The target is a tetratricopeptide repeat protein from Limnohabitans sp., possibly a single domain of it.

Target sequence: MAQAESVISLAKAWALANRGEVAAATEMCDTLIRHQPLDADVRYLYAVLLLASGLTDKARETLRHVLYLDPQFAVAYAMLMDVEMCAHDADAALKACKQGLKALSTQPDNQPVPYFKATTFQEFRLHLQQQIDSLSQERHMHDR

Starting nanobody, numbered sequentially along the chain: EVQLVESGGGLVQAGGSLRLSCVASGITLSNNLMAWYRQPPGNERDWVATILPTTTHYADSVKGRFTVSRDNAKNTLYLQMNSLEPEDTATYYCWDAQRFIWGQGTLVTVSS

The two are predicted to dock like this:
């Protein structure tokens, strides 16, 4: 059975997702996670698929696991912020942004963000700061 | 009564462009997780794209050709489709995860 698992791989799970086959890709990711539970890229794809299916609570948990495995996984901070905004949890969204800005402070300004190739780390950190400012204003208005 | 209504579909030549709209009533789309799906004739619904408040995700088959955007003031989700191919022929549906509701769909036919 060892080589039968070469049919199940991250590349093949991506291929399924890229054709729009969310259910099949999700099932393959679930299997991959059980066999390789420390792979942050598998969990990232899983989170994308969970979001495509509207399973936001499970996506939140999955994104937190991505960040536990790799605190430099930039896109996961933005996705976690977005999930918390969808849940109307401004405090949690703000926390995700602040954690991301702090964790990514040492990344080179001009390097592309993995999975967000059109965006540099400088642009990504600016985006997080803008969201911090926006979310902080909303919190102060609601607190007052 | 909560509704999503898609429009903008039609017949277009390969290489052409279309912009689909999804107008919501009875719900507010801002900060919602939303998606576009498509159902080719005789097939299941395939995921096309997901939009969140600040991030978007695409199936690679449409990446670079399709763009999802949202206009909160008009309570409308858009799908801009460029460089259309015959395999893009499908009924396109918008979907809102907050209420788990689908629009009625809009048919896109791409001729060769």
């Amino acid at each position: 059975m060892a080589q039968a698992e070469s049919v199940i791989s991250l590349a093949k799970a991506w291929a399924l997702a890229n054709r729009g086959e969310v259910a099949a890709a999700t099932e393959m990711c679930d299997t991959l996670i059980r066999h390789q539970p420390l792979d942050a890229d598998v969990r990232y794809l899983y989170a994308v698929l969970l979001l495509a299916s509207g399973l936001t609570d499970k996506a939140r948990e999955t994104l937190r696991h991505v960040l536990y495995l790799d605190p430099q996984f930039a896109v996961a901070y933005a996705m976690l912020m977005d999930v918390e905004m969808c849940a109307h949890d401004a405090d949690a969204a703000l926390k995700a942004c602040k954690q991301g800005l702090k964790a990514l402070s040492t990344q080179p300004d001009n390097q592309p963000v993995p999975y967000f190739k059109a965006t540099t780390f400088q642009e990504f950190r600016l985006h997080l700061q803008q969201q911090i400012d926006s979310l902080s204003q909303e919190r102060h208005m609601h607190d007052r | 009564e909560v509704q999503l209504v898609e429009s903008g579909g039609g017949l277009v030549q390969a290489g052409g462009s279309l912009r689909l709209s999804c107008v919501a009533s009875g719900i507010t789309l801002s900060n919602n997780l939303m998606a576009w799906y498509r159902q080719p004739p005789g097939n299941e619904r395939d995921w096309v794209a997901t939009i969140l408040p600040t991030t978007t995700h695409y199936a690679d088959s449409v990446k670079g050709r399709f763009t999802v955007s949202r206009d909160n003031a008009k309570n409308t989700l858009y799908l801009q489709m460029n460089s259309l191919e015959p395999e893009d022929t499908a009924t396109y549906y918008c979907w809102d995860a907050q209420r788990f509701i689908w629009g009625q769909g809009t048919l896109v036919t791409v001729s060769s």

Nothing here is measured: all structures and binding effects are computed predictions.

## Variant 1

Q: Is the threonine 50 to tryptophan variant predicted to bind more strongly or weakly than the starting design?

A: Far more weakly. The binder's Thr50, in CDR2, only grazes the target's Leu51 and Ala52. With tryptophan, no reliable binding arrangement emerges, suggesting that this light contact leaves little room for a large ring.

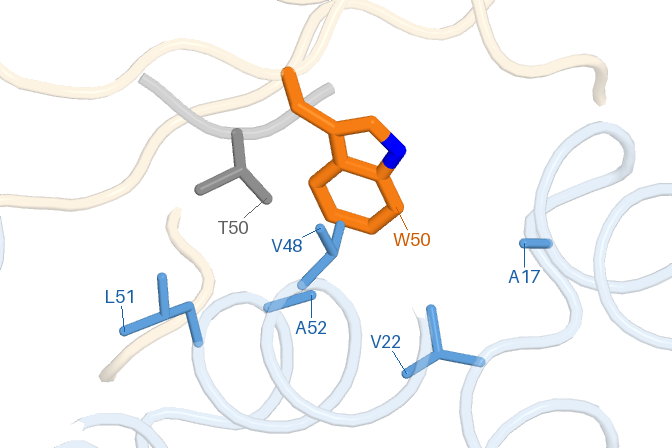
Threonine 50 to tryptophan near target Val48, Leu51 and Ala52, with the old side chain gray, the new orange and the target blue. Each close-up shows one of several predicted models, with close polar atoms joined by dashes; the text follows the consensus of the predictions, so the two can differ.

## Variant 2

Q: Do proline 53 to histidine and alanine 59 to asparagine make a weaker or stronger predicted partner?

A: Much weaker, it appears. In CDR2, Pro53 rests against the target's Asp82, Met85 and Cys86, and Ala59 against its Asn18. The variant cannot be placed reliably, and either substitution could be responsible.

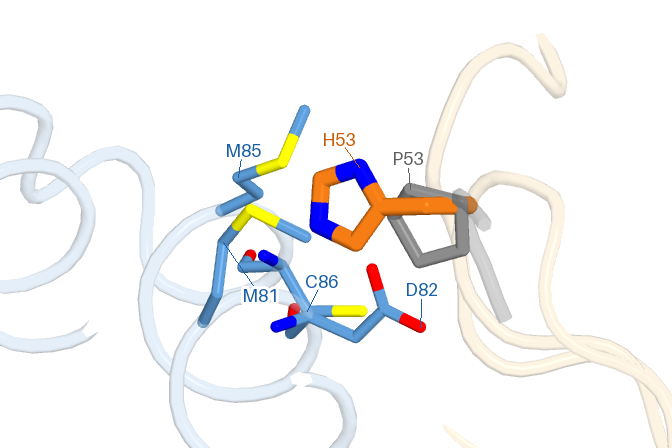
Proline 53 to histidine, overlaid on the earlier pose near target Asp82, Met85 and Cys86.

## Variant 3

Q: What's the predicted effect of leucine 33 to tyrosine on binding?

A: Strongly negative. Leu33, in CDR1, makes a hydrophobic contact with the target's Leu51. Tyrosine is longer, stiffer and polar at its tip, which may explain why the binding geometry becomes uncertain.

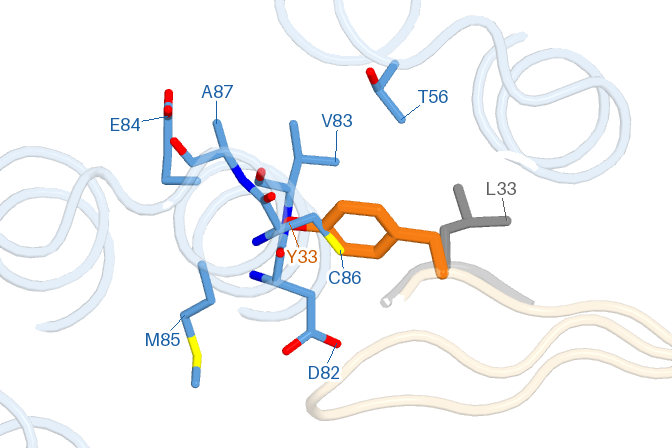
Leucine 33 to tyrosine, overlaid near target Thr56, Asp82 and Cys86.

## Variant 4

Q: With leucine 52 to arginine and alanine 59 to methionine, is modelled binding stronger or weaker?

A: Far weaker, with no dependable pose. The binder's Leu52 lies against the target's Leu51 and Asp82. Arginine could pair with that aspartate, but would bring charge into a partly oily site. Methionine also adds bulk beside the target's Asn18, so the cause is unresolved.

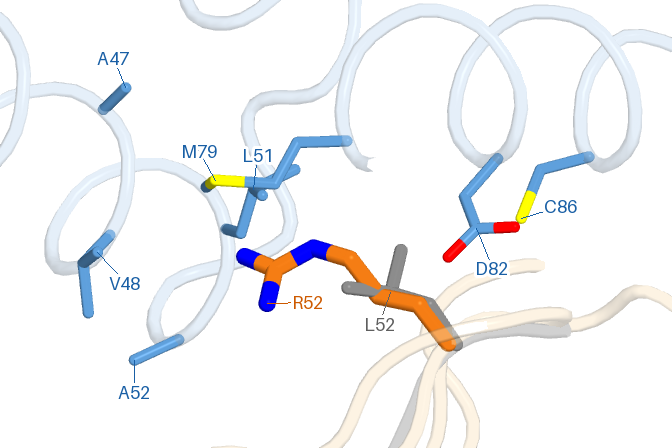
Leucine 52 to arginine, overlaid near target Leu51, Met79 and Asp82.

## Variant 5

Q: Do histidine 57 to tryptophan and alanine 59 to threonine give a weaker or stronger predicted partner?

A: Much weaker, it appears. In CDR2, Trp57 trades histidine's contacts with the target's Val48 and Met79 for Tyr44 and Phe116. Thr59 still meets the target's Asn18, but the binder's Asp60 and Ser61 lose backbone hydrogen bonds to it, and Leu52 leaves the target's Leu51. The larger side chains may together shift the loop.

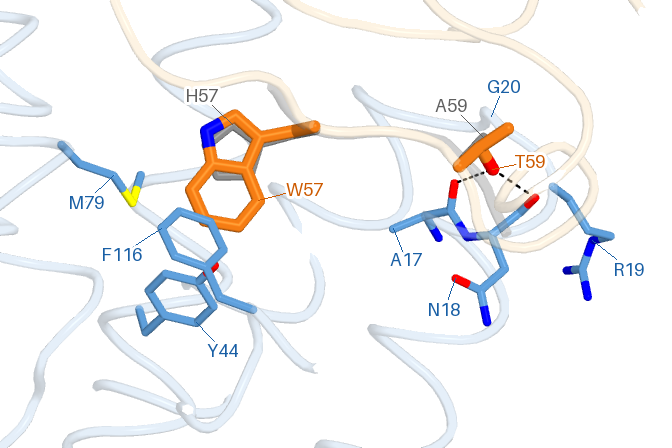
Histidine 57 to tryptophan and alanine 59 to threonine near target Asn18, Tyr44, Met79 and Phe116.

## Variant 6

Q: What's the computed effect of alanine 59 to glutamate?

A: Strongly negative. Glu59 keeps contact with the target's Asn18, but the binder's framework residue Ser61 loses its hydrogen bonds to that residue's backbone. A small side chain at 59 probably lets the chains approach closely enough to bond.

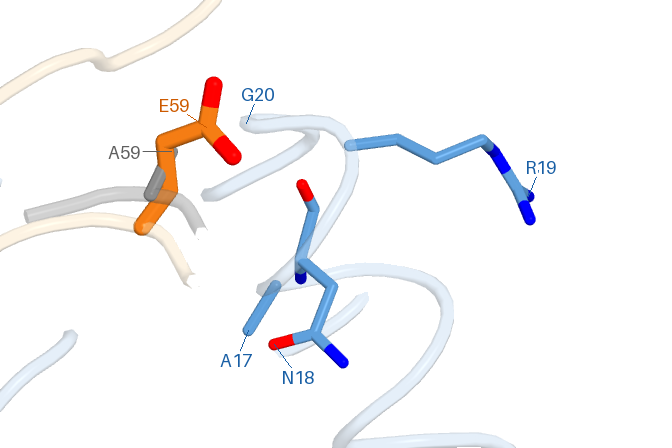
Alanine 59 to glutamate near target Ala17, Asn18, Arg19 and Gly20.

## Variant 7

Q: Is the alanine 97 to glycine variant a stronger or weaker predicted binder than the running best?

A: Stronger, and it becomes the running best. This CDR3 position only brushes the target's Gly54, before and after. However, the binder's Trp95 now reaches the target's Ala52, and Phe100 reaches Gly54. Removing a methyl group may let the loop settle its aromatic rings closer.

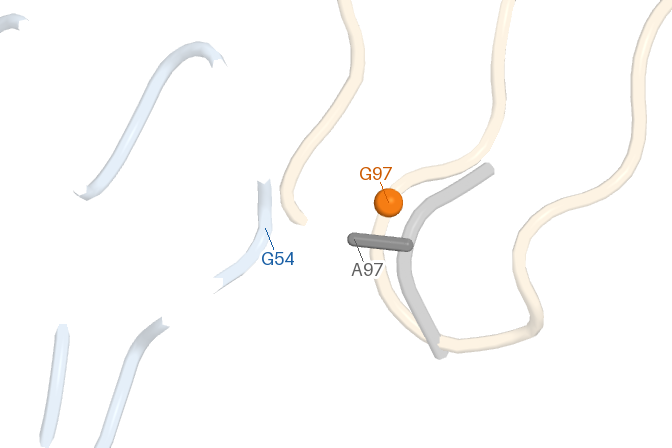
Alanine 97 to glycine beside target Gly54.

## Variant 8

Q: Do asparagine 32 to aspartate and threonine 56 to lysine make a weaker or stronger predicted partner?

A: Weaker, it appears. Position 32, in CDR1, still skims the target's Cys86, and 56, in CDR2, has no lasting contact either way. Farther along, the binder's Ala59 loses contact with the target's Asn18, and Asp60 loses its backbone hydrogen bond there. How the new charges might cause this is unclear.

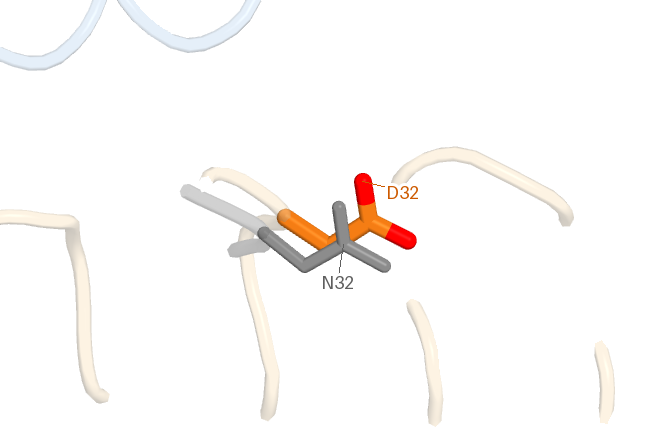
Asparagine 32 to aspartate, with no target residue near enough to draw.

## Variant 9

Q: What's the predicted effect of leucine 33 to alanine with threonine 50 to phenylalanine?

A: Strongly negative, leaving the pose undetermined. Both binder positions border the target's Leu51. Alanine may leave a gap there, while phenylalanine may crowd the site as tryptophan seemed to. Their effects cannot be separated.

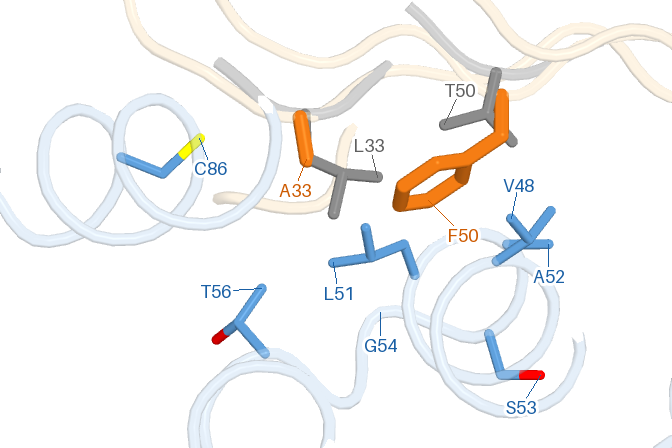
Leucine 33 to alanine and threonine 50 to phenylalanine, overlaid near target Leu51 and Ala52.

## Variant 10

Q: Is the proline 53 to serine variant expected to bind more strongly or weakly than the running best?

A: Far more weakly, with no credible placement. Serine lacks the ring that fits against the target's Asp82, Met85 and Cys86. It may also loosen the loop holding the binder's Thr54 and Thr55, which hydrogen-bond to Asp82.

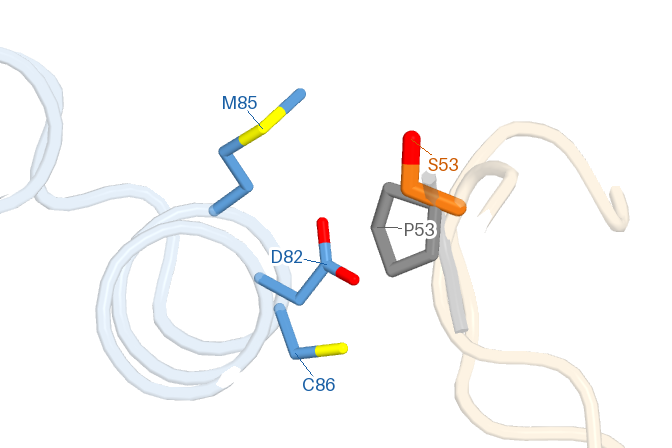
Proline 53 to serine, overlaid near target Asp82, Met85 and Cys86.

## Variant 11

Q: Is the proline 53 to glycine variant a weaker or stronger predicted partner?

A: Much weaker, it appears, and again the pose is uncertain. Glycine offers no side chain to the target's Met85 and Cys86. Since both larger and smaller replacements fare badly, proline's shape and rigidity probably matter more than size alone.

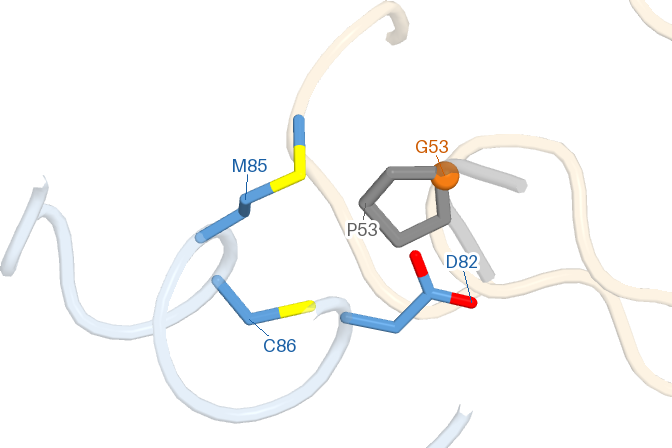
Proline 53 to glycine, overlaid near target Asp82, Met85 and Cys86.

## Variant 12

Q: What's the modelled effect of asparagine 31 to serine with leucine 52 to isoleucine?

A: Strongly negative, with no trustworthy complex. Serine may be too short to keep CDR1's contact with the target's Met85. Isoleucine remains hydrophobic but branches nearer the backbone, possibly spoiling the fit against the target's Leu51 and Asp82. Either could account for the loss.

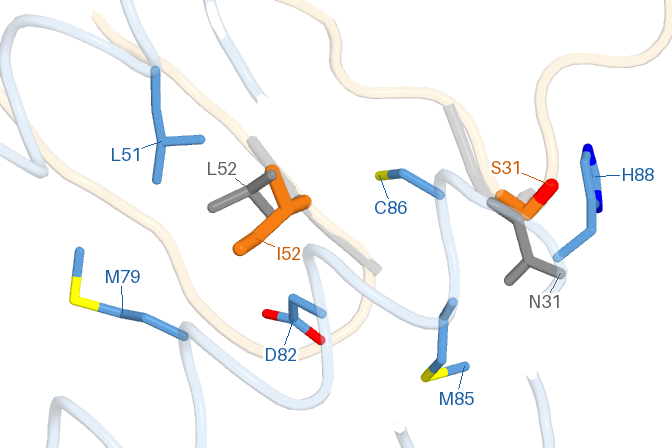
Leucine 52 to isoleucine and asparagine 31 to serine, overlaid near target Leu51, Asp82 and Met85.

## Variant 13

Q: With serine 30 to lysine and threonine 56 to isoleucine, is predicted binding stronger or weaker?

A: Stronger, so both join Gly97 in the running best. Position 30, in CDR1, still has no lasting contact, while Ile56 now grazes the target's Phe116. The binder's His57 gains contact with Phe116, Thr50 settles against the target's Leu51, and Thr54 hydrogen-bonds to its His127, though Thr55 leaves its Ala78. A hydrophobic side chain near Phe116 may reseat CDR2, but neither substitution is tested alone.

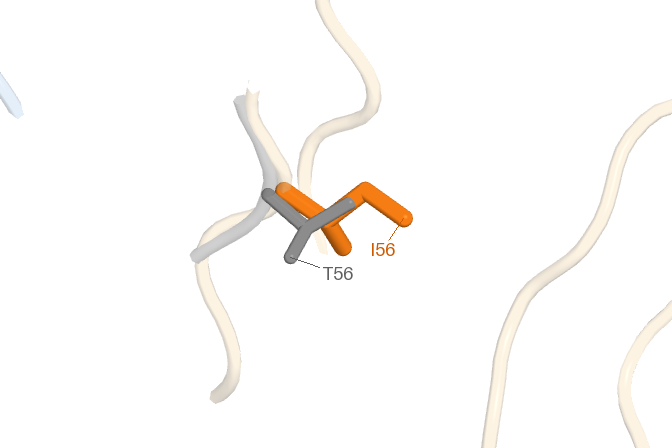
Threonine 56 to isoleucine, with no target residue near enough to draw.

## Variant 14

Q: On this new background, do asparagine 31 to serine and leucine 52 to isoleucine make a weaker or stronger predicted partner?

A: Much weaker, it appears, and the pose is again unresolved. The recent gains do not seem to offset altering the residues that meet the target's Met85, Leu51 and Asp82.

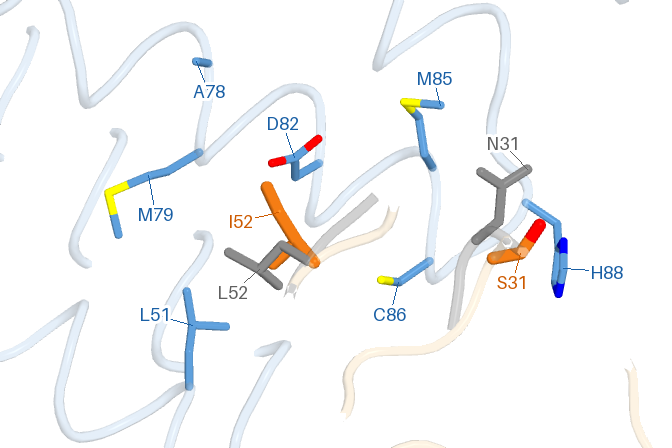
Leucine 52 to isoleucine and asparagine 31 to serine, overlaid near target Leu51, Met79, Asp82 and Met85.

## Variant 15

Q: What's the predicted effect of leucine 33 to tryptophan with glycine 97 to arginine?

A: Strongly negative, with no reliable docking. Tryptophan adds bulk beside the target's Leu51, and arginine puts a long, charged chain near its Gly54, where shrinking helped. Crowding at either site is plausible.

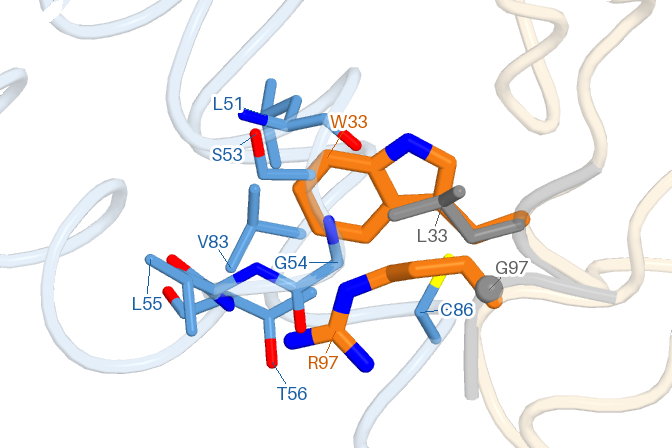
Leucine 33 to tryptophan and glycine 97 to arginine, overlaid near target Leu51, Ser53 and Gly54.

## Variant 16

Q: Is the histidine 57 to aspartate variant a stronger or weaker predicted binder than the running best?

A: Far weaker, and its placement is uncertain. His57 lays its ring against the target's Val48, Met79 and Phe116. Aspartate is shorter and charged, so this hydrophobic patch probably cannot repay the cost of stripping away its water.

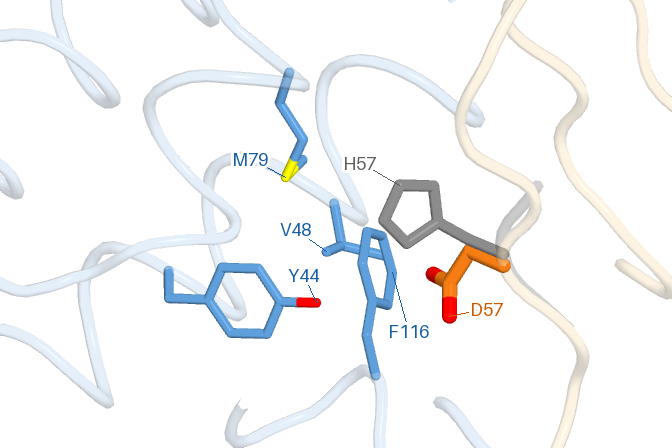
Histidine 57 to aspartate, overlaid near target Tyr44, Val48, Met79 and Phe116.

## Variant 17

Q: Does asparagine 32 to aspartate alone make a weaker or stronger predicted partner?

A: Apparently neither, and the running best stays. Position 32 still skims the target's Cys86. The binder's Leu52 loses contact with the target's Leu51, and Gln98 its hydrogen bond to the Cys86 backbone, at little apparent cost. This points toward Lys56 as the trouble in variant 8, although the backgrounds differ.

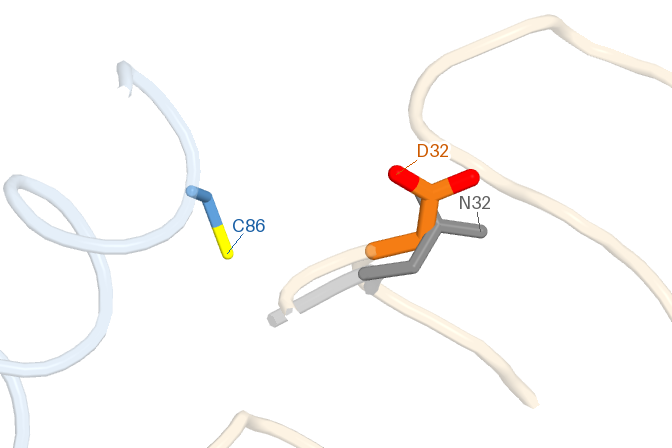
Asparagine 32 to aspartate beside target Cys86.

## Variant 18

Q: What's the computed effect of asparagine 31 to leucine?

A: Strongly negative, with no convincing pose. Asn31 touches the target's Met85, which might seem to suit leucine, so the contacts do not explain the result. Asparagine's polar group may help shape CDR1.

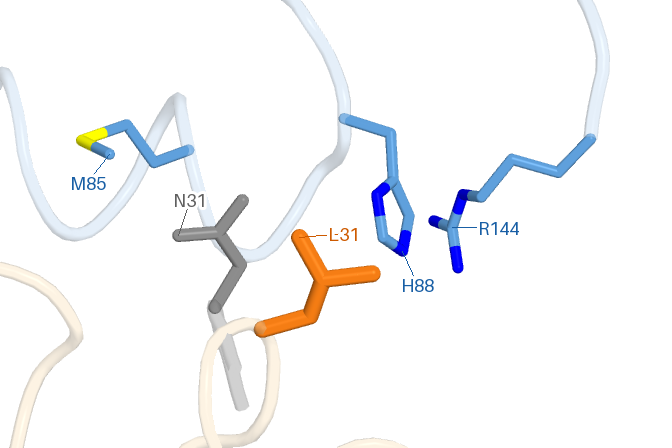
Asparagine 31 to leucine, overlaid near target Met85, His88 and Arg144.

## What the target wants

The best design is variant 13, predicted to bind far better than the start. It carries serine 30 to lysine, threonine 56 to isoleucine and alanine 97 to glycine.

Final sequence: EVQLVESGGGLVQAGGSLRLSCVASGITLKNNLMAWYRQPPGNERDWVATILPTTIHYADSVKGRFTVSRDNAKNTLYLQMNSLEPEDTATYYCWDGQRFIWGQGTLVTVSS

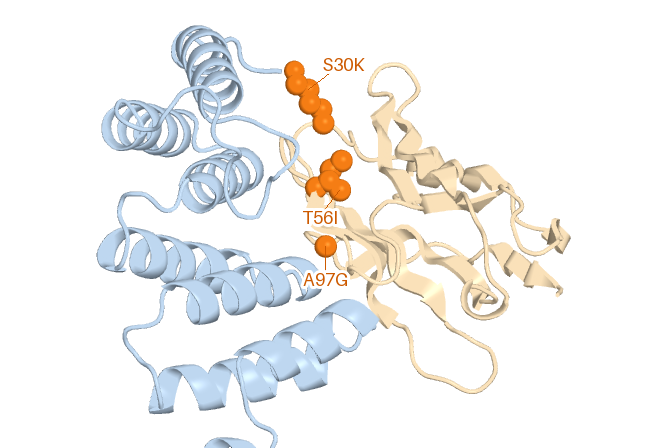
The final complex, with the target pale blue, the binder pale orange and substituted side chains as orange spheres.

The predictions favor preserving the binder's core: Leu33, Thr50 and Leu52 around the target's Leu51, Asn31 and rigid Pro53 against its Met85, His57 on its hydrophobic patch, and small Ala59 beside its Asn18.

Several unvaried residues also carry the modelled interface. Thr54 and Thr55 hydrogen-bond to the target's Asp82, Asp60 and Ser61 to its Asn18, and Tyr37 to its Ala52 backbone, while Trp47 and Trp95 supply aromatic packing.

The predicted gains come at the margins, from glycine at 97 and from isoleucine at 56 together with lysine at 30. The predictions favor avoiding large rings at 33 and 50, acidic side chains at 57 and 59, and replacement of Asn31 or Pro53.